We start with a 92-residue helical minibinder that rests its second and third helices against the strands and nearby loops of its target, an RNA-binding S4 domain-containing protein from Alphaproteobacteria. The structures and binding effects are all model predictions, so experiments might show something different.

Here is the target: MPETPTEGLRLDKWLWRARFFKTRGLAAKTAEKGFRLNGERSRKTHALVRPGDVLTFRQGAEVRVVRVRALGTRRGPAPEAATLFEDLDPPTAGAGR

And here is the starting binder: QQQQLQNLSPGERARERRRAERFRDLIHDFPIEYGTVDFIIRANKLLRRMWREEILFSAAGRREFLRRLMAIAEEVGLSEAALATLRRWQRQ

Co-folded model of the target and the binder:
């Protein structure tokens, strides 16, 4: 059975909910510059994302690669936002070792 | 040449850092434009390491990064357009 038969969330809204960007406008602007959804390049401002999708996008000086875990219901605090995705390429900064 | 980086004045180091930042921006756009997820992850890891080690703060280091990036692109089989772009950058 499909996990998300008809539901999706606009990429820019999801990026904002997940706290990758401070505002929806900044998320939309970033999406319009280009991103990848499941390996396919896109610039569609209204592209829908669903749990299981893999996204690649610019965030400041980084290129993030994440898997969508959930769409969420709101832009909550950072711990809640962190549950919405899995980071497939977490920064390997020396802070941990 | 690595020793020349260590001998740079504060102003010269700032200029080299700005060159490295522009290079990083260029490199970040390339994987989104041409890469696969696996290529992107490998390129990101290489970029982070060579940035942290300050290798990218010299022209020689940036050339070495491109050499390694080209090797990855060839290994994963990126398009000829992608390879041509990297070759063009290597000639600068």
């Amino acid at each position: 059975m499909p996990e998300t038969p008809t539901e999706g969330l606009r990429l820019d809204k999801w990026l904002w909910r997940a706290r990758f960007f401070k505002t929806r406008g900044l998320a939309a602007k970033t999406a319009e510059k280009g991103f990848r959804l499941n390996g396919e390049r896109s610039r569609k401002t209204h592209a829908l994302v669903r749990p299981g999708d893999v996204l690649t996008f610019r965030q400041g000086a980084e290129v993030r690669v994440v898997r969508v875990r959930a769409l969420g219901t709101r832009r909550g605090p950072a711990p809640e936002a962190a549950t919405l995705f899995e980071d497939l390429d977490p920064p390997t900064a020396g802070a941990g070792r | 040449q690595q020793q020349q980086l260590q001998n740079l004045s504060p102003g010269e180091r700032a200029r080299e850092r700005r060159r490295a930042e522009r290079f990083r921006d260029l490199i970040h756009d390339f994987p989104i434009e041409y890469g696969t997820v696996d290529f992107i992850i490998r390129a990101n890891k290489l970029l982070r390491r060579m940035w942290r080690e300050e290798i990218l703060f010299s022209a020689a280091g940036r050339r070495e990064f491109l050499r390694r990036l080209m090797a990855i692109a060839e290994e994963v089989g990126l398009s000829e357009a992608a390879l041509a772009t990297l070759r063009r950058w290597q000639r600068q």

On the binder's helix 2, I32 sits among target F35, F57, R58 and V63. Around it, binder D25 and D29 form salt bridges with target R58, and binder E33 forms one with target R41. Helix 3 brings I40, I41, N44 and R48 to the stretch of target surface around T56, V63, V65 and D89. We compare each variant with the best design so far, which I'll call the reference.

The first variant is I32H/V37F. Besides its packing, binder I32 makes a backbone hydrogen bond to target R36, while V37, on helix 3, only grazes target G39, V54 and V65. Computed against the reference, the pair is strongly negative for binding. No reliable bound arrangement emerges. Polar histidine may suit isoleucine's greasy niche poorly, or phenylalanine may be too bulky.

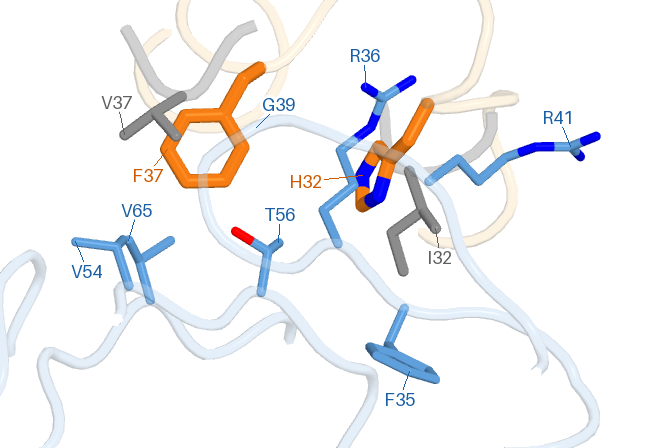
I32H/V37F is overlaid on the reference pose, with old side chains gray, new ones orange, and target residues, including F35, R36 and V65, blue. These views use one predicted model apiece and draw its polar contacts as dashes; a bond that most other predictions lack is treated as absent in the text.

Next comes N44K/R52N, on helix 3. Binder N44 hydrogen-bonds to target D89 and the backbone of target V63, and binder R52 brushes target A93. Introducing these substitutions sharply lowers predicted affinity. The binder's placement becomes uncertain, perhaps because lysine cannot reproduce the geometry of a short amide bridging two partners.

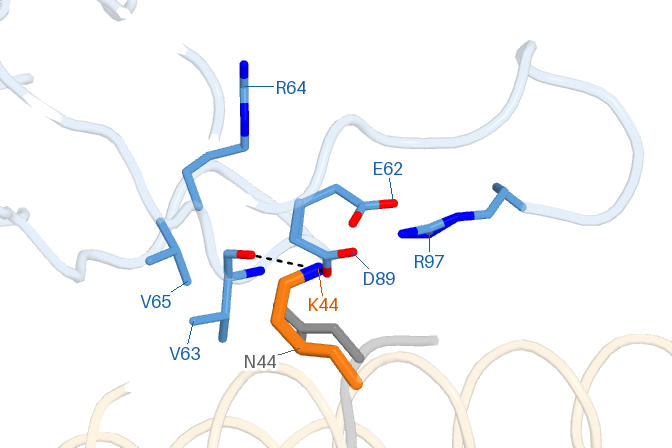
N44K is shown near target E62, V63, V65 and D89.

Now take E33D/Y34E, on helix 2. Binder E33 pairs with target R41 and makes a backbone hydrogen bond to target R36, which binder Y34 touches lightly. The change greatly decreases modelled affinity. There are no dependable new contacts to inspect, but aspartate may fall short of the arginine, or the binder may miss its aromatic ring.

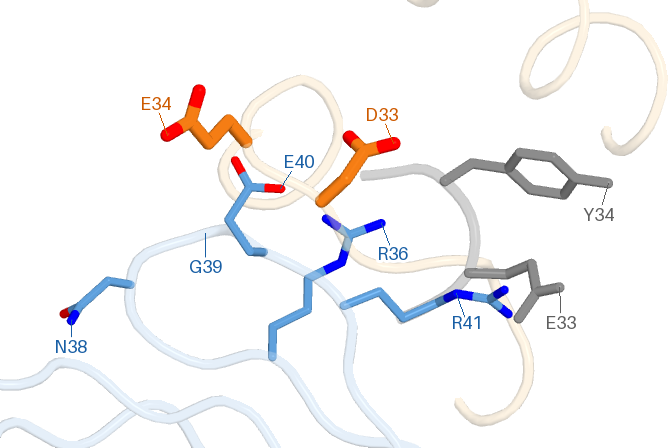
E33D/Y34E is overlaid on the reference pose near target R36 and R41.

F23L changes a helix 2 residue that has no lasting contact with the target. For binding, it is predicted to make the design inferior to the reference. The complex is no longer well defined. Contacts don't explain this, though the ring might support the binder's own fold.

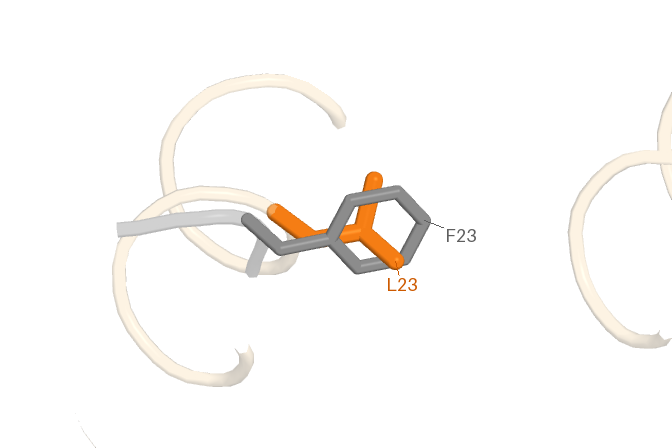
F23L is overlaid on the reference pose, with no target residue close enough to draw.

What about I40K? The original isoleucine, on helix 3, leans against target T56. The computed effect on binding is strongly negative. The binder finds no convincing position, and a plausible reason is the cost of taking a charged lysine out of water to lay it against the target's strands.

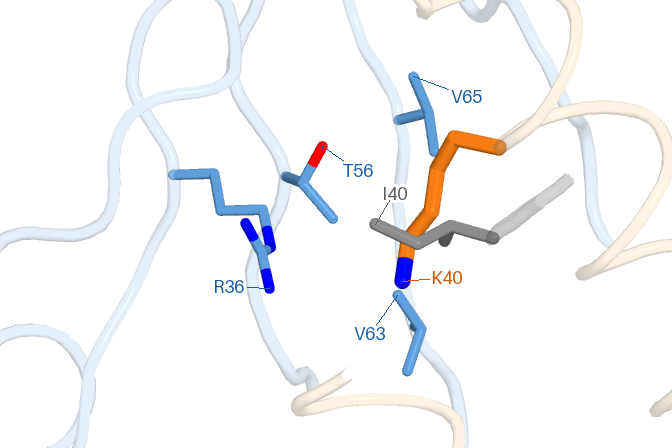
I40K is shown with target R36, T56, V63 and V65.

N44Y returns to the binder asparagine that links target V63 and D89. Introducing tyrosine lowers the expected affinity a great deal. With the pose unresolved, I can only infer that the ring is too large to keep the amide's hydrogen bonds. This single substitution does show that the position matters on its own.

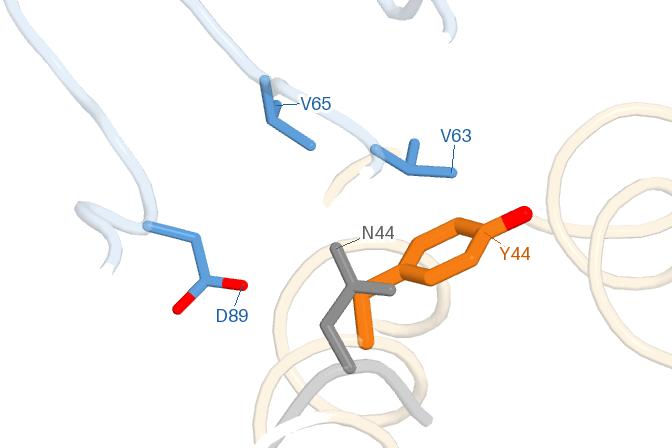
N44Y is shown with target V63, V65 and D89.

I40R/R52M replaces the binder isoleucine on target T56 and the arginine skimming target A93. Together they decrease predicted affinity steeply. No clear docking remains. We can't separate the two, but the resemblance to I40K suggests that a long, positive side chain is unwelcome at binder position 40.

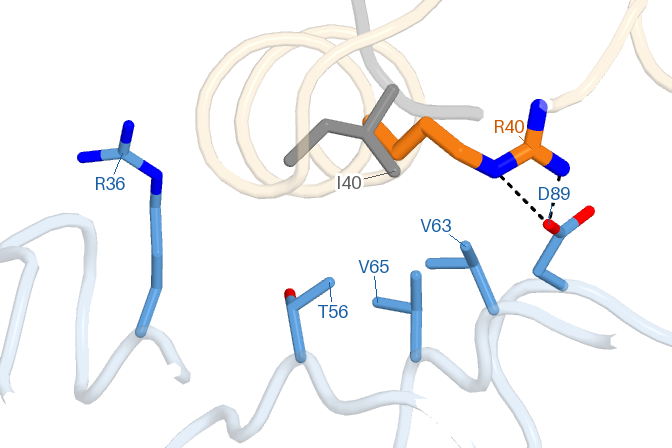
I40R is shown near target R36, T56 and V65.

E33H/N44A involves both helices, changing the binder's partner for target R41 and its link to target V63 and D89. In modelled binding, this variant is far inferior to the reference. Its contacts can't be assigned with confidence. Histidine lacks the negative charge and alanine lacks the amide, so either loss could be responsible.

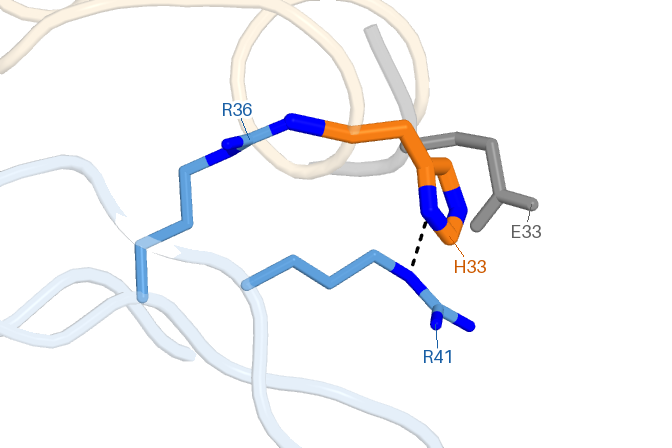
E33H is shown with target R36 and R41.

Now consider H28N/I32V. On helix 2, H28 lies against target R58, A61, E62 and V63 and hydrogen-bonds to the A61 backbone, while binder I32 meets target F35 and F57. The computed outcome is negative for binding. The bound position is doubtful. Valine, one carbon smaller, may underfill the niche, although the histidine's replacement could also contribute.

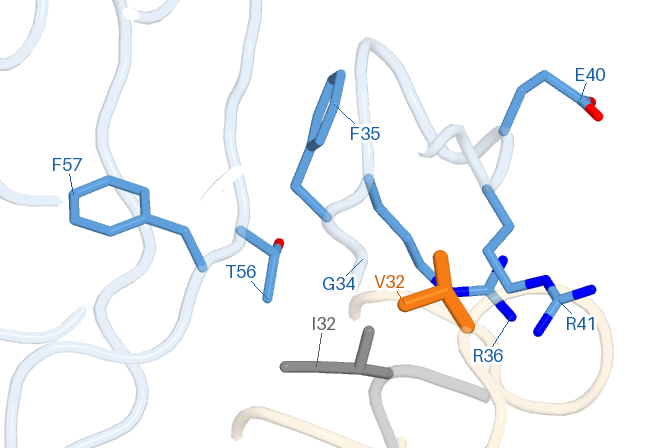
I32V is overlaid on the reference pose near target F35, T56 and F57.

R24Y/I32A changes that same isoleucine along with binder R24, which just reaches target A61 from helix 2. Introducing the pair lowers predicted affinity drastically. We get no trustworthy complex. Alanine would give up most of the hydrophobic packing, which fits the other variants at position 32, though each carries a second substitution.

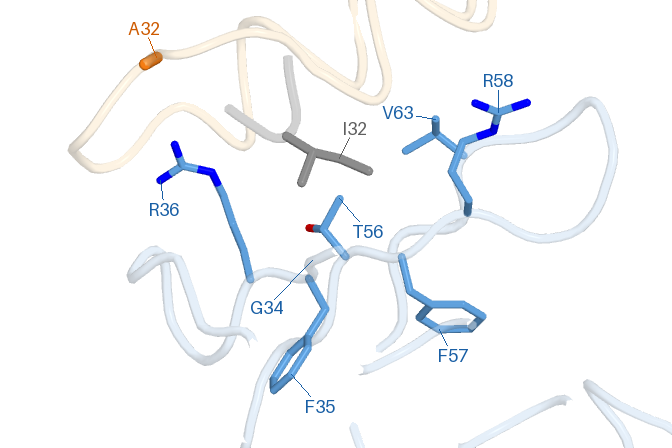
I32A is overlaid on the reference pose near target F35, F57, R58 and V63.

Back on helix 3, we have I41Y/R52L. Binder I41 rests on target V65 and D89, and binder R52 has its glancing contact with target A93. These substitutions greatly decrease the expected affinity. How the variant sits is unclear; tyrosine may crowd a space that fits isoleucine, but leucine's share is unknown.

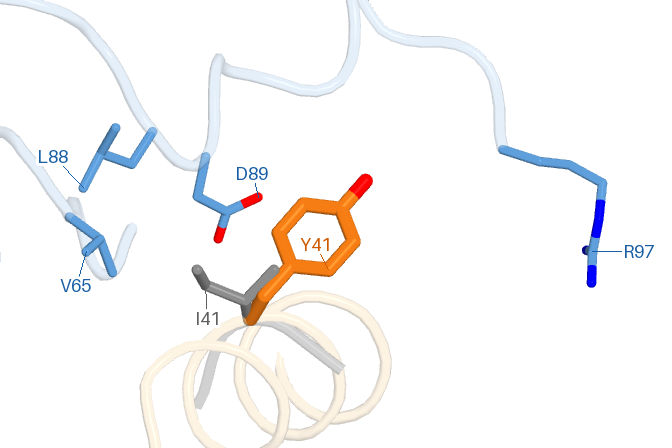
I41Y is shown near target V65, L88 and D89.

R24H/Y34L alters two binder residues that make only faint contact, with target A61 and R36 respectively. For binding, the result is predicted to be much inferior to the reference. It has no settled pose, and such light contacts hardly explain that. Since both variants lacking binder Y34 fare badly, the tyrosine might help shape the end of helix 2.

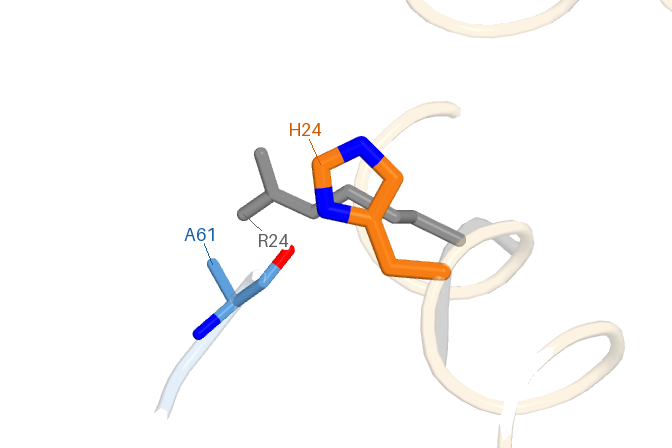
R24H is overlaid on the reference pose beside target A61.

In R48E/R52L, the binder's arginine near target A93 changes along with its R48, which forms salt bridges with target E62 and D89, hydrogen-bonds to the D89 backbone and lies against target P91. Computed against the reference, this is negative for binding. The interface becomes indistinct. Glutamate would face two acidic residues, so repulsion is a likely contributor.

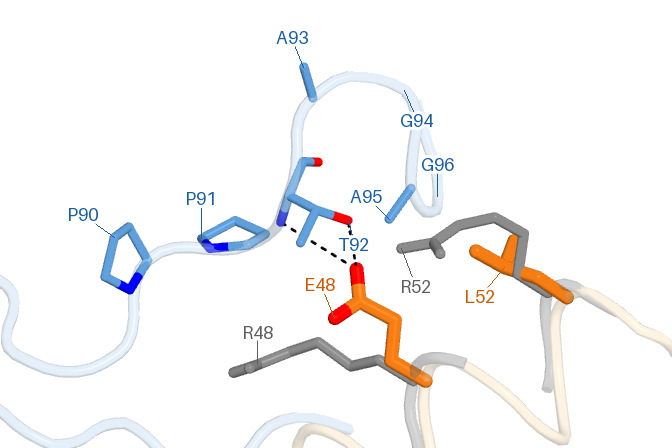
R48E/R52L is shown beside the target stretch from P90 to G96.

Next is Q6A/H28N. Binder Q6, on helix 1, has no regular target partner, and H28 is the binder histidine against target R58, A61, E62 and V63. Introducing these substitutions raises predicted affinity, and both carry forward into a new reference.

Binder N28 keeps the hydrogen bond to the target's A61 backbone and still packs against target R58 and V63. Binder R24 now rests on target A61, and binder I32 trades target V63 for G34 and T56. The smaller asparagine may let helix 2 settle differently, though Q6A could contribute too. In hindsight, valine looks the likelier culprit in H28N/I32V.

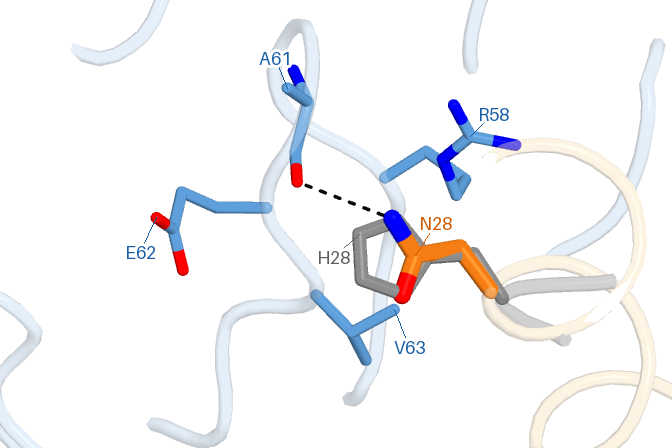
H28N is shown with target R58, A61, E62 and V63.

On this background comes D25N/I41V. Binder D25 forms a salt bridge with target R58, and binder I41 sits against target D89. The pair decreases modelled affinity by a wide margin. The binder can't be placed reliably. Asparagine removes a charge and valine trims a packing surface, and either could account for the drop.

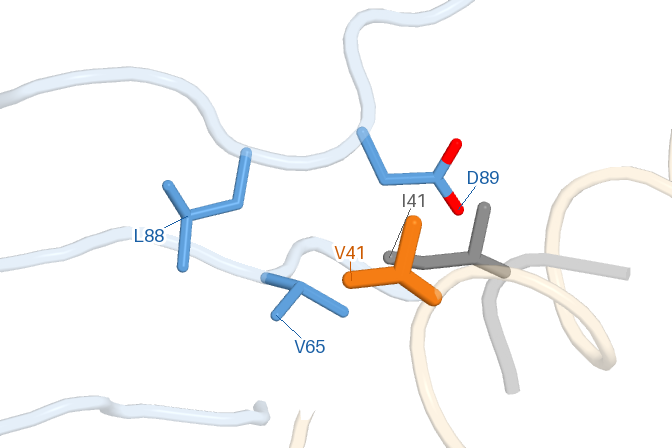
I41V is shown with target V65, L88 and D89.

Q1S/S58T changes the binder's first residue and one of its loop serines, neither in sustained contact with the target. In predicted binding, it is superior to the reference, so we keep both substitutions. The new residues make no steady contact either, leaving the gain unexplained by the interface.

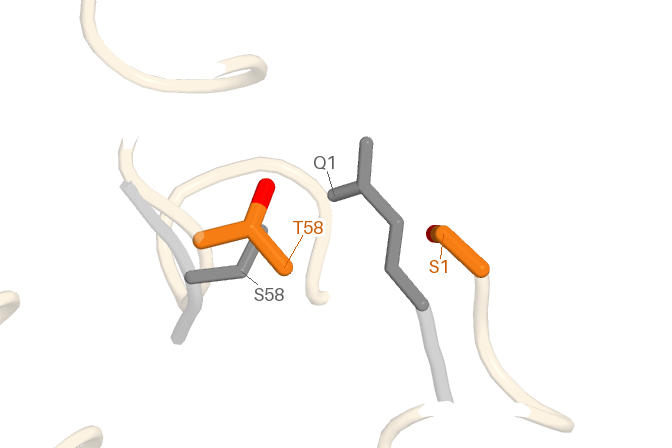
Q1S/S58T is shown with no target residue close enough to draw.

Now P31F, where the binder's proline, in helix 2, only brushes target R36. The computed effect is strongly positive for binding, and this variant becomes the reference. Binder F31 packs against target V63, binder I32 gains packing with target R58 and V63, and binder V37 settles onto target V65. A backbone hydrogen bond between binder D25 and target R58 is lost, but their salt bridge stays. The ring probably extends the hydrophobic patch, and removing proline, which cannot donate a backbone hydrogen bond, may also steady the helix.

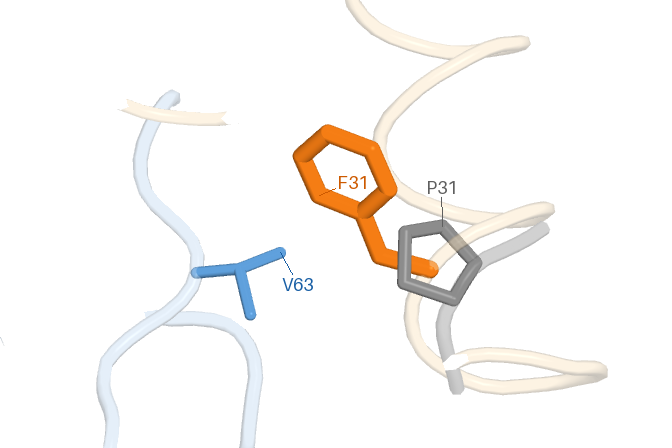
P31F is shown with target V63.

The best design overall therefore carries Q1S/Q6A/H28N/P31F/S58T and is predicted to bind far better than the start. Here is its sequence: SQQQLANLSPGERARERRRAERFRDLINDFFIEYGTVDFIIRANKLLRRMWREEILFTAAGRREFLRRLMAIAEEVGLSEAALATLRRWQRQ

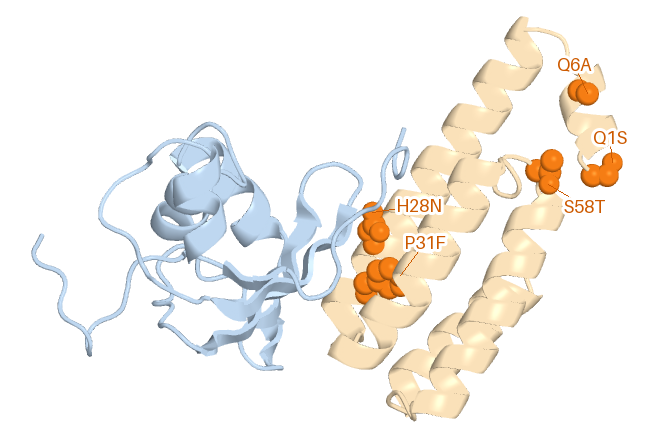
The whole final complex shows the target in pale blue and the binder in pale orange, with side chains that differ from the start as orange spheres.

So what does this target want? The predictions favor a hydrophobic center: phenylalanine at binder position 31 over target V63, isoleucine at 32 against target F35 and F57, and aliphatic side chains at 37, 40 and 41 toward target V65 and L88. They favor compact amides at binder positions 28 and 44 to reach the target's backbone, while binder I32, E33 and G35 hold target R36 through backbone hydrogen bonds. Around that, they favor complementary charges, with binder D25 and D29 facing target R58, binder E33 facing target R41, and binder R48 facing target E62 and D89.

Within the binder, the predictions argue most directly against lysine at 40, tyrosine at 44 and leucine at 23. Less certainly, because the substitutions come in pairs, they discourage resizing I32 or I41, disturbing the salt bridges, and replacing Y34, even though that tyrosine scarcely meets the target.